The target is a DUF2169 domain-containing protein from Pseudomonadota: MSQPRFPYPLQPLRVPGGWHITVNTLFEVEPGPDTMQWFSSALLLWGSCRDTGYCFNSHFEPEDDPDGEFVLEMGKVQYDRHGKIVRGSDAFLGEFRTRSKAAFIARVELFMQDPAA

The starting binder is a 124-residue nanobody: QVQLQESGGGLVQPGGSLRLSCAASGFTDDKPDFSWVRQAPGEGREWVSDISDNSLVRFYADSVKGRFTIARDNVKNTLYLLMDSLKSDDTAVYYCARGLSSSGDDDVNSYDHWGQGTQVTVSS

This is the structural model for those sequences.
Amino acid sequence: MSQPRFPYPLQPLRVPGGWHITVNTLFEVEPGPDTMQWFSSALLLWGSCRDTGYCFNSHFEPEDDPDGEFVLEMGKVQYDRHGKIVRGSDAFLGEFRTRSKAAFIARVELFMQDPAA
Amino acid sequence: QVQLQESGGGLVQPGGSLRLSCAASGFTDDKPDFSWVRQAPGEGREWVSDISDNSLVRFYADSVKGRFTIARDNVKNTLYLLMDSLKSDDTAVYYCARGLSSSGDDDVNSYDHWGQGTQVTVSS
């Protein structure tokens, strides 16, 4: 008998100053046959730093596959003089894929810490 | 042949949630631009949201900001609209459409391909 669903706490993250986590559905749970509802191909963890223009998106794919991957997409945008993102200014910096939640978190934290490296 | 197919609509109570999907196929572009546009009965089309091809930048109409979230899976060529806190005013046929919005452009001539639409009905 599978355990009933529980609310899991959000996964602790080291978020440097200036960064904002704009979408966070990354919980303290591992992907597995009974936890796929917590891992979405639409969204997982998104963040941005307004001062520098660096940003990232992430999701988990394929849906409903406990052997799926965390996918991290990293980039940079420009802001106009009113603080709005300039349409078409987004530059893709790279993608990182891993089956390991720990490696995914480490790569997100590394990107936020040193996005230019 | 270019194809856009929406799904995920339905009947929901006020305050409810829905997830819409748009599967795209047959485009010759690597990463075509997509938007969500809706049309309520007897009304014109209203731009709802669009997202950059790399998923990094998102734009929303004021009427849905804070309640709707757009997402894109470039591997699957699938566009999503996650709708929370639905209101009766959100009742409409929701279309995905190929083309760029330039800050809330709801002119149908700005889009060169449209899906068939999916009905969202919010009623008490």
């Amino acid at each position: 008998m599978s355990q009933p669903r529980f609310p899991y706490p959000l996964q602790p993250l080291r978020v440097p100053g200036g960064w904002h986590i704009t979408v966070n559905t990354l919980f303290e749970v591992e992907p597995g046959p009974d936890t796929m509802q917590w891992f979405s191909s639409a969204l997982l963890l998104w963040g941005s730093c307004r001062d520098t223009g660096y940003c990232f998106n992430s999701h988990f794919e394929p849906e409903d596959d406990p052997d799926g991957e965390f996918v991290l997409e990293m980039g940079k945008v420009q802001y106009d003089r009113h603080g709005k993102i300039v349409r078409g200014s987004d530059a893709f910096l790279g993608e990182f894929r891993t089956r390991s939640k720990a490696a995914f978190i480490a790569r997100v934290e590394l990107f936020m810490q040193d996005p230019a490296a | 042949q270019v194809q856009l197919q929406e799904s995920g609509g339905g009947l929901v109570q006020p305050g409810g949630s829905l997830r819409l999907s748009c599967a795209a196929s047959g485009f010759t572009d690597d990463k075509p631009d997509f938007s969500w546009v809706r049309q309520a009965p007897g009304e014109g089309r209203e731009w709802v949201s669009d997202i950059s091809d790399n998923s990094l930048v998102r734009f929303y109409a004021d009427s849905v900001k804070g309640r709707f979230t757009i997402a894109r899976d470039n591997v699957k060529n699938t566009l999503y609209l996650l709708m929370d806190s639905l209101k009766s005013d959100d009742t409409a046929v929701y279309y995905c459409a190929r083309g760029l919005s330039s800050s809330g452009d709801d002119d149908v001539n700005s889009y060169d391909h449209w899906g068939q639409g999916t009905q969202v009905t919010v009623s008490s």

The site spans target strands bearing W46, N57, M74 and F92, and loops bearing I85, R87 and D90. The nanobody meets this surface with CDR2, while its framework also reaches target S41, A42, L43, E61 and E63. Numbering runs sequentially along each chain and follows no antibody scheme. All structures and binding outcomes here are computed, not measured.

Every substitution is in the binder. Each design is compared with the parent sequence, meaning the best one so far.

## Design 1: S52H

Binder S52, in CDR2, only grazes target D90. What does S52->H do to the strength of the complex?

It is predicted to weaken it, so serine stays. The histidine merely brushes target R87. Binder L56 trades target C55 and G75 for N57, and binder R19 loses its salt bridge to target E63. The ring probably nudges CDR2 out of position while adding little of its own.

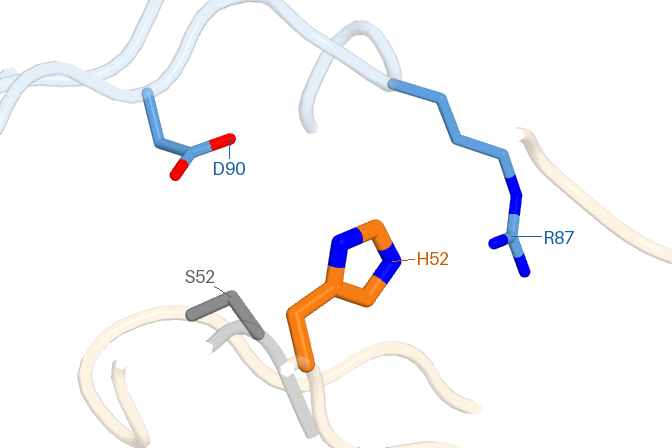
S52->H is shown with the old side chain in gray, the new one in orange, and target R87 and D90 in blue. Here and below, any dashes link polar atoms that lie close in one sampled model; a bond that most other predictions lack is treated as absent in the text.

## Design 2: S103I

Binder S103, in CDR3, makes glancing contact with target R87. Would the S103->I variant bind better or worse than the parent sequence?

Far worse, by prediction, and it is dropped. The variant cannot be placed reliably on the target, so there are no contacts to explain the result.

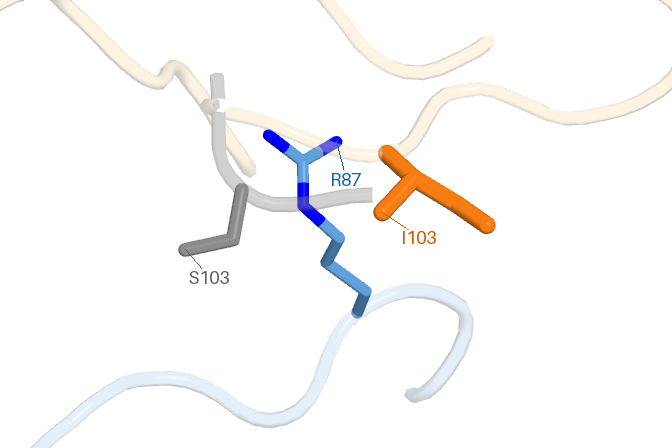
S103->I is shown near target R87, with the variant laid onto the earlier design's pose.

## Design 3: V57A

Binder V57, in CDR2, rests against target I85 and D90. How would V57->A change the interaction?

It is expected to strengthen it, and this design becomes the parent sequence. Alanine keeps the contact with target D90 and gives up I85, while binder L56 gains target F92. In the framework, R19 loses its salt bridge to target E63, A71 leaves target A42, and D73 moves away from the like charge of target E61. A smaller side chain may let the nanobody settle differently, improving hydrophobic packing and easing repulsion.

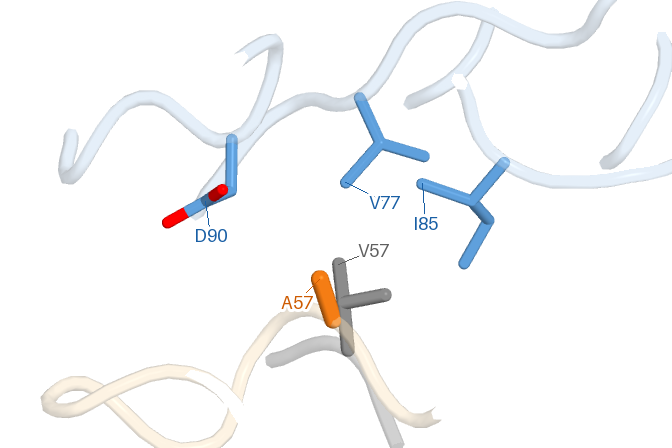
V57->A is shown with target V77, I85 and D90.

## Design 4: F59E

Binder F59, in CDR2, lies against target I85 and R87. How does the F59->E variant stack up against the parent sequence?

It falls behind in predicted binding, so phenylalanine stays. Glutamate contacts target K84 and I85 and hydrogen-bonds to the I85 backbone, and binder A57 also reaches I85. The packing on target R87 is lost, however. An aromatic ring can cover both a hydrophobic side chain and the flat face of an arginine, which is probably worth more than the new hydrogen bond.

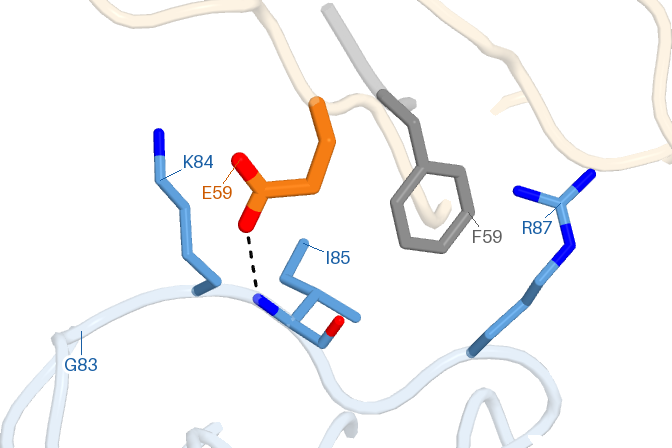
F59->E is shown with target G83, K84, I85 and R87.

## Design 5: A57Y/S103Y/G104Q

Binder A57 sits against target D90, while S103 and G104 of CDR3 skim target R87. Should A57->Y/S103->Y/G104->Q go forward into affinity maturation?

No; the set is predicted to undermine binding severely, and no dependable bound arrangement emerges. Crowding by tyrosine at binder position 57 would fit the earlier gain from alanine, but the three effects cannot be separated.

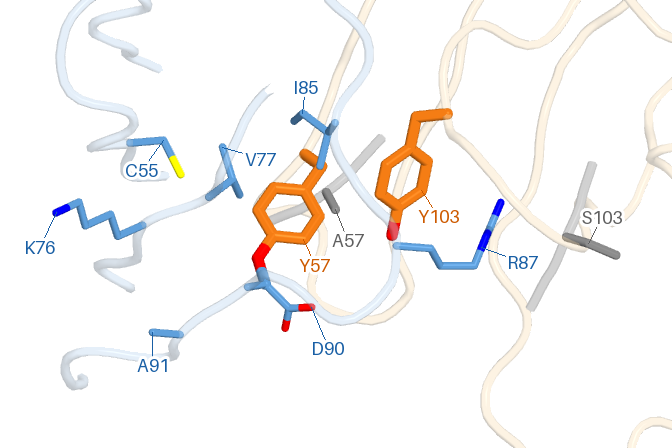
A57->Y and S103->Y are shown with target residues including V77, I85, R87 and D90.

## Design 6: D50L/S52L/G104E

Binder D50, in CDR2, forms a salt bridge with target R87, while binder S52 and G104 lightly touch target D90 and R87, respectively. What does D50->L/S52->L/G104->E do to the strength of the complex?

It greatly weakens the modelled complex, and the parent sequence stands. All three new residues only graze target R87, with binder L52 also brushing target D90. Leucine cannot pair with arginine's charge, and the new glutamate supplies no replacement bridge. That loss is a plausible contributor, though it is not isolated here.

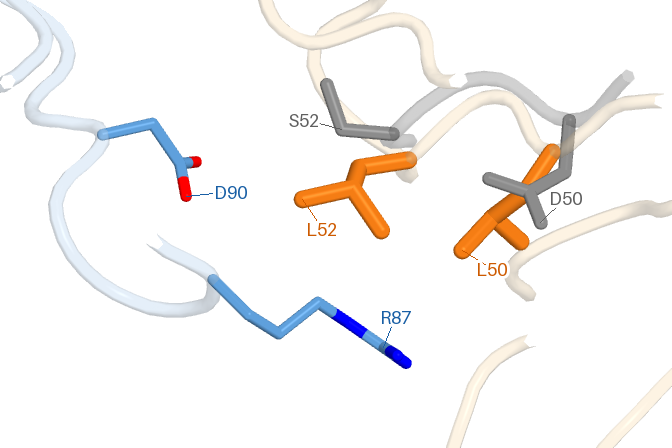
D50->L and S52->L are shown with target R87 and D90.

## Design 7: D105T

Binder D105, in CDR3, has no lasting contact with the target. Would the D105->T variant bind better or worse than the parent sequence?

Neither; predicted binding is about the same, and the substitution is not kept. Threonine also stays clear of the target, which suggests that the charge here matters little to the interface.

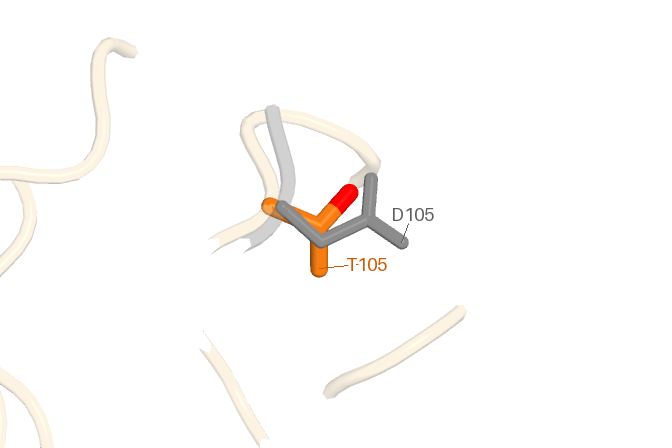
D105->T is shown, with no target residue near enough to draw.

## Design 8: S103L

Binder S103 sits at the fringe of target R87. How would S103->L change the interaction?

The prediction shows little change, so serine remains. Leucine makes no consistent target contact, and a hydrophobic side chain presumably earns nothing without a surface to cover. The contacts do not explain why it fares so differently from isoleucine in design 2.

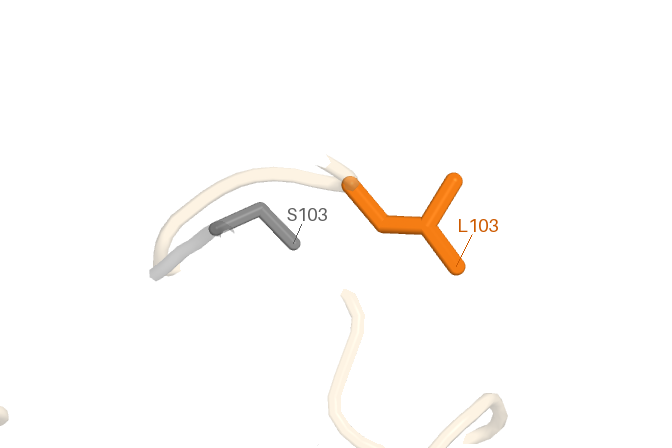
S103->L is shown with the old binder laid onto the new pose and no target residue near enough to draw.

## Design 9: R58P

Binder R58, in CDR2, lies on target W46 and hydrogen-bonds to target N57. How does the R58->P variant compare with the parent sequence?

It trails in computed binding and is set aside. Proline makes neither contact and only skims target I85, although binder I51 now meets target W46. Arginine likely suits this spot because it is long enough to lie along the tryptophan ring while donating a hydrogen bond. Proline lacks that reach and also constrains the backbone.

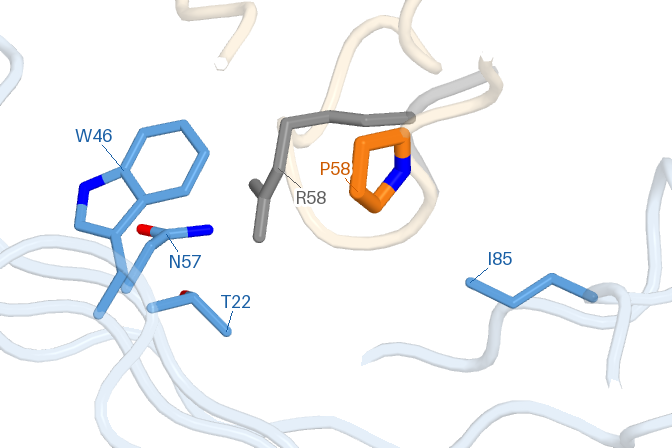
R58->P is shown with target T22, W46, N57 and I85.

## Design 10: N54Q/R58M/F59Q

In the binder's CDR2, N54 hydrogen-bonds to target D90, R58 engages target W46 and N57, and F59 covers target I85 and R87. Should N54->Q/R58->M/F59->Q be carried forward?

No; predicted binding is far poorer. Binder Q54 makes a backbone hydrogen bond with target N57 in place of the bond to D90. Binder M58 keeps only target W46, and binder Q59 keeps only target I85. The losses at positions 58 and 59 echo designs 9 and 4 and may add up, although no single substitution can be blamed.

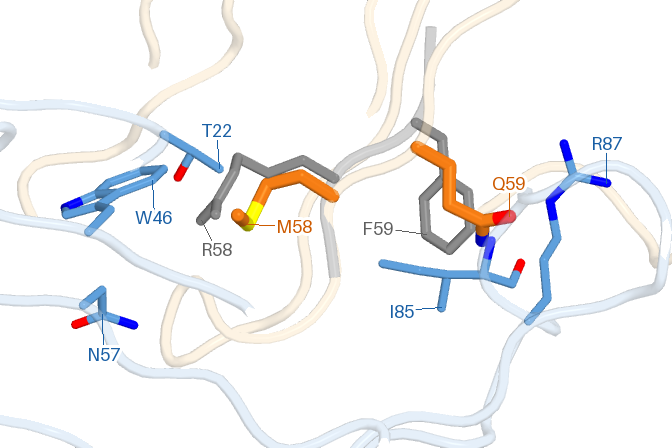
R58->M and F59->Q are shown with target T22, W46, N57, I85 and R87.

## Design 11: D30S/N54T/S103I

Binder D30, in CDR1, has no regular target contact, binder N54 hydrogen-bonds to target D90, and binder S103 grazes target R87. What does D30->S/N54->T/S103->I do to the strength of the complex?

It is predicted to strengthen it, and all three substitutions enter the parent sequence. Binder T54 gives up the hydrogen bond and leans on target F92, while binder S30 stays off the target and I103 still only grazes it. Threonine's methyl group against an aromatic ring is a plausible benefit, but its share is unknown. S103->I fares very badly in design 2, so its effect appears to depend on the surrounding sequence.

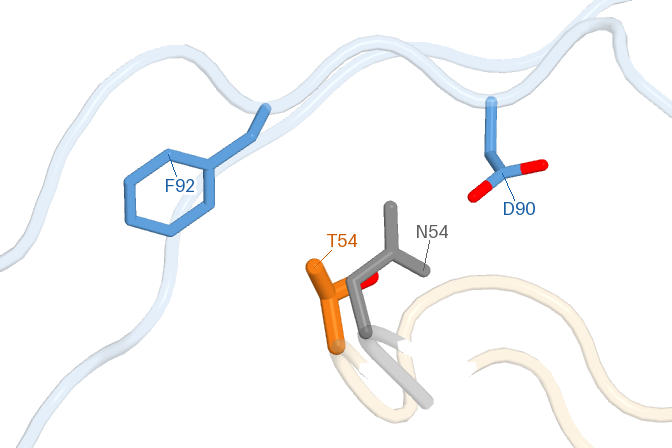
N54->T is shown with target D90 and F92.

## Design 12: S55G/R58P/I103T

Binder S55, in CDR2, rests on target N57, binder R58 holds target W46 and N57, and binder I103 brushes target R87. Would S55->G/R58->P/I103->T bind better or worse than the new parent sequence?

Worse, according to the prediction, so it is not adopted. Binder G55 makes a backbone hydrogen bond to target N57, but binder P58 loses its own bond there while keeping target W46. Binder T103 remains marginal. Among other shifts, binder D62 loses a salt bridge with target K84 as binder R19 regains one with target E63. Given design 9, proline is a likely contributor.

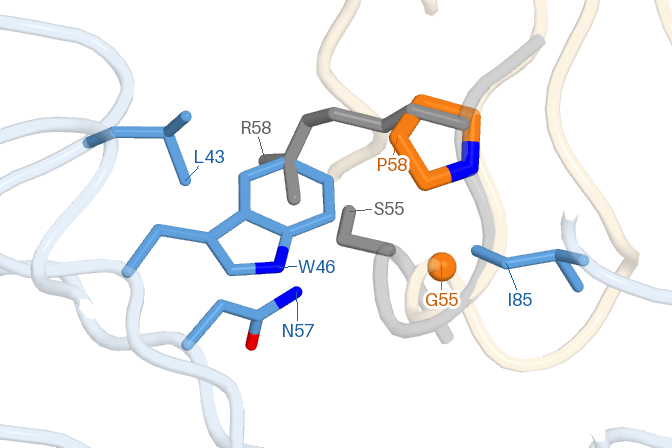
R58->P and S55->G are shown with target L43, W46, N57 and I85.

## Design 13: S55G/S101G/S110E

Binder S55 contacts target N57, whereas S101 and S110 of CDR3 have no stable target partner. How would S55->G/S101->G/S110->E change the interaction?

It is expected to weaken it sharply, and the parent sequence is kept. Binder G55 hardly reaches target N57, and both CDR3 positions remain unengaged. Binder L56, D62 and D73 lose contacts with target M74, K84 and S41, respectively, while binder L82 gains target L43. Two new glycines may loosen the loops, though the added charge could also matter.

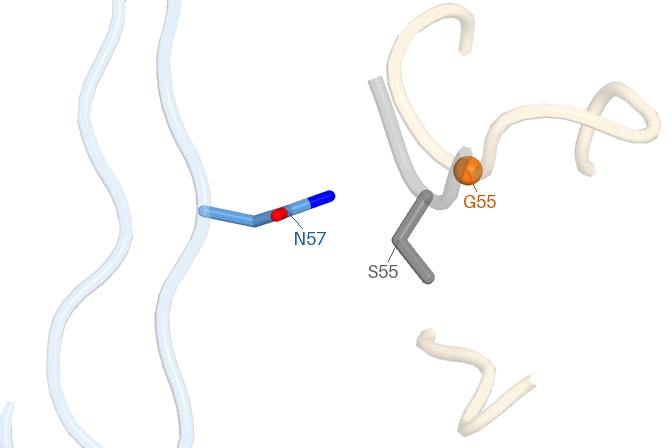
S55->G is shown with target N57.

## Design 14: D50S

Binder D50 pairs with the positive charge of target R87. How does the D50->S variant stack up against the parent sequence?

It comes out behind in modelled binding, so aspartate stays. Serine, shorter and neutral, scarcely reaches target R87. Because this substitution comes alone, it is the clearest evidence that the salt bridge helps.

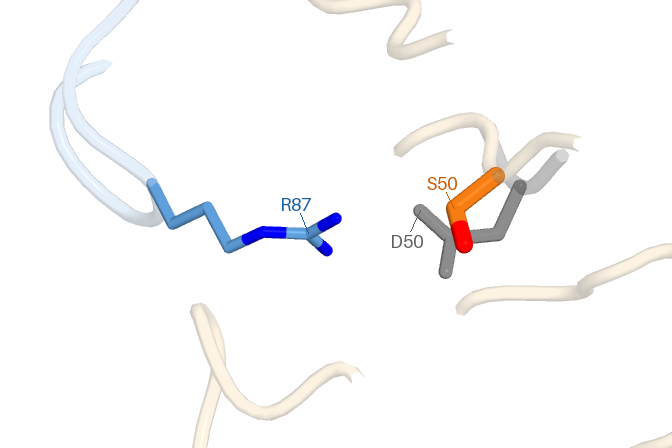
D50->S is shown with target R87.

## Design 15: D29F/P32Y/D105T

Binder D29 and P32 in CDR1 and D105 in CDR3 all lack persistent target contacts. Should D29->F/P32->Y/D105->T go into affinity maturation?

No; the set is predicted to reduce binding. None of the new side chains engages the target, yet the interface shifts. For example, binder S55 leaves target N57 and binder D62 loses target K84, while binder R19 bridges to target E63. Aromatic residues might reshape CDR1 and act indirectly, but the contacts offer no direct explanation.

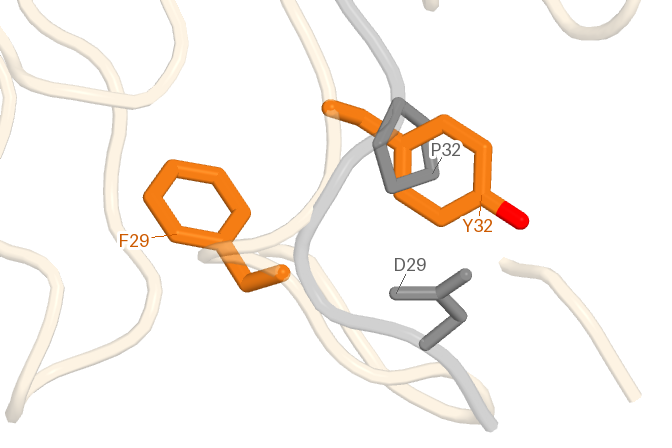
D29->F and P32->Y are shown with the old binder laid onto the new pose and no target residue near enough to draw.

## Design 16: R58P

In the current parent sequence, binder R58 still lies on target W46 and hydrogen-bonds to target N57. What does R58->P alone do to the complex in this background?

It weakens predicted binding, and arginine stays. Proline keeps target W46 but loses the hydrogen bond. Binder S55 switches from packing on target N57 to a backbone hydrogen bond with it, binder L56 leaves target G75, and binder D73 approaches the like charge of target E61. Contact with the tryptophan alone seems insufficient to replace arginine.

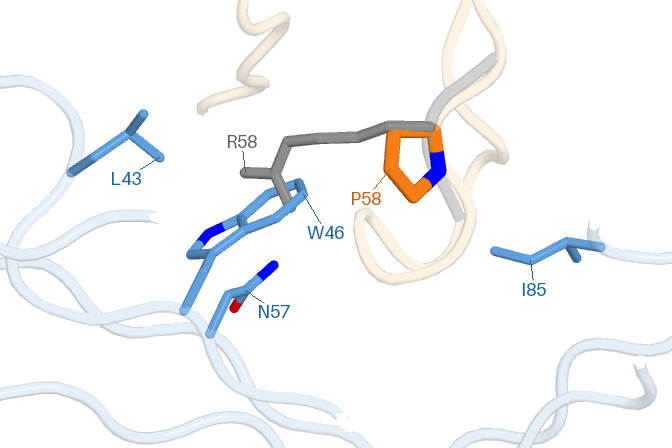
R58->P is shown with target L43, W46, N57 and I85.

## Design 17: K31D/R58P/S110E

Binder K31 in CDR1 and S110 in CDR3 make no sustained target contact, while binder R58 spans target W46 and N57. Would K31->D/R58->P/S110->E bind better or worse than the parent sequence?

It is predicted to bind worse and is not kept. The two acidic residues find no target partner. Binder P58 again touches target W46 without bonding to N57, and binder D73 loses its hold on target S41. The resemblance to design 16 suggests that proline could account for the decline.

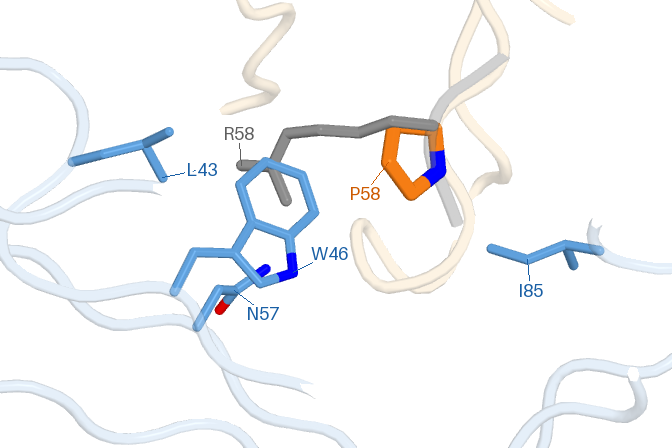
R58->P is shown beside target L43, W46, N57 and I85.

## What the target favors

The best overall is design 11, which carries D30->S/N54->T/V57->A/S103->I and is predicted to bind far better than the start, with a confidently modelled interface.

Its sequence is: QVQLQESGGGLVQPGGSLRLSCAASGFTDSKPDFSWVRQAPGEGREWVSDISDTSLARFYADSVKGRFTIARDNVKNTLYLLMDSLKSDDTAVYYCARGLSSIGDDDVNSYDHWGQGTQVTVSS

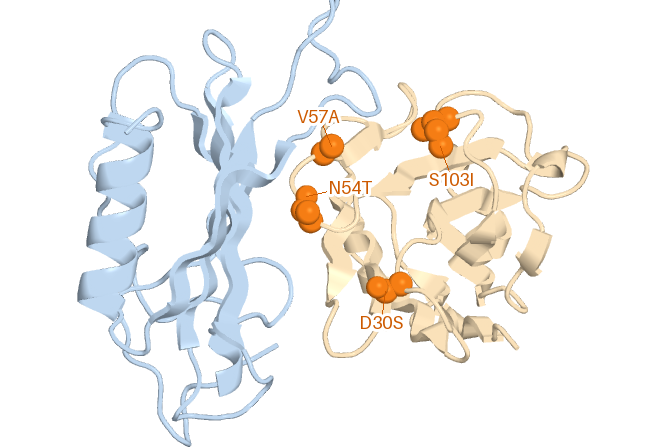
The whole final complex is shown with the target in pale blue, the binder in pale orange, and side chains that differ from the start as orange spheres.

The predictions favor an interface carried by the binder's CDR2. Single substitutions support an acidic D50 for target R87, a small A57 beside target D90, a long hydrogen-bonding R58 across target W46 and N57, and an aromatic F59 over target I85 and R87.

Binder T54 on target F92 and binder S55 on target N57 also belong to the favored arrangement, although neither is tested alone. Binder L56, never substituted, fills a largely hydrophobic patch of target C55, F56, M74, G75 and F92. The framework adds salt bridges from D62 to target K84 and from K76 to target E63.

The predictions argue against removing the charge at binder position 50, adding bulk at 52, placing proline at 58, or trading the ring at 59 for a polar side chain. Tyrosine at 57 and glycine at 55 are also suspect, though seen only in combinations. CDR1 and CDR3 make little direct contact, yet changes there can still shift predicted binding, so each is best judged in the sequence that will carry it.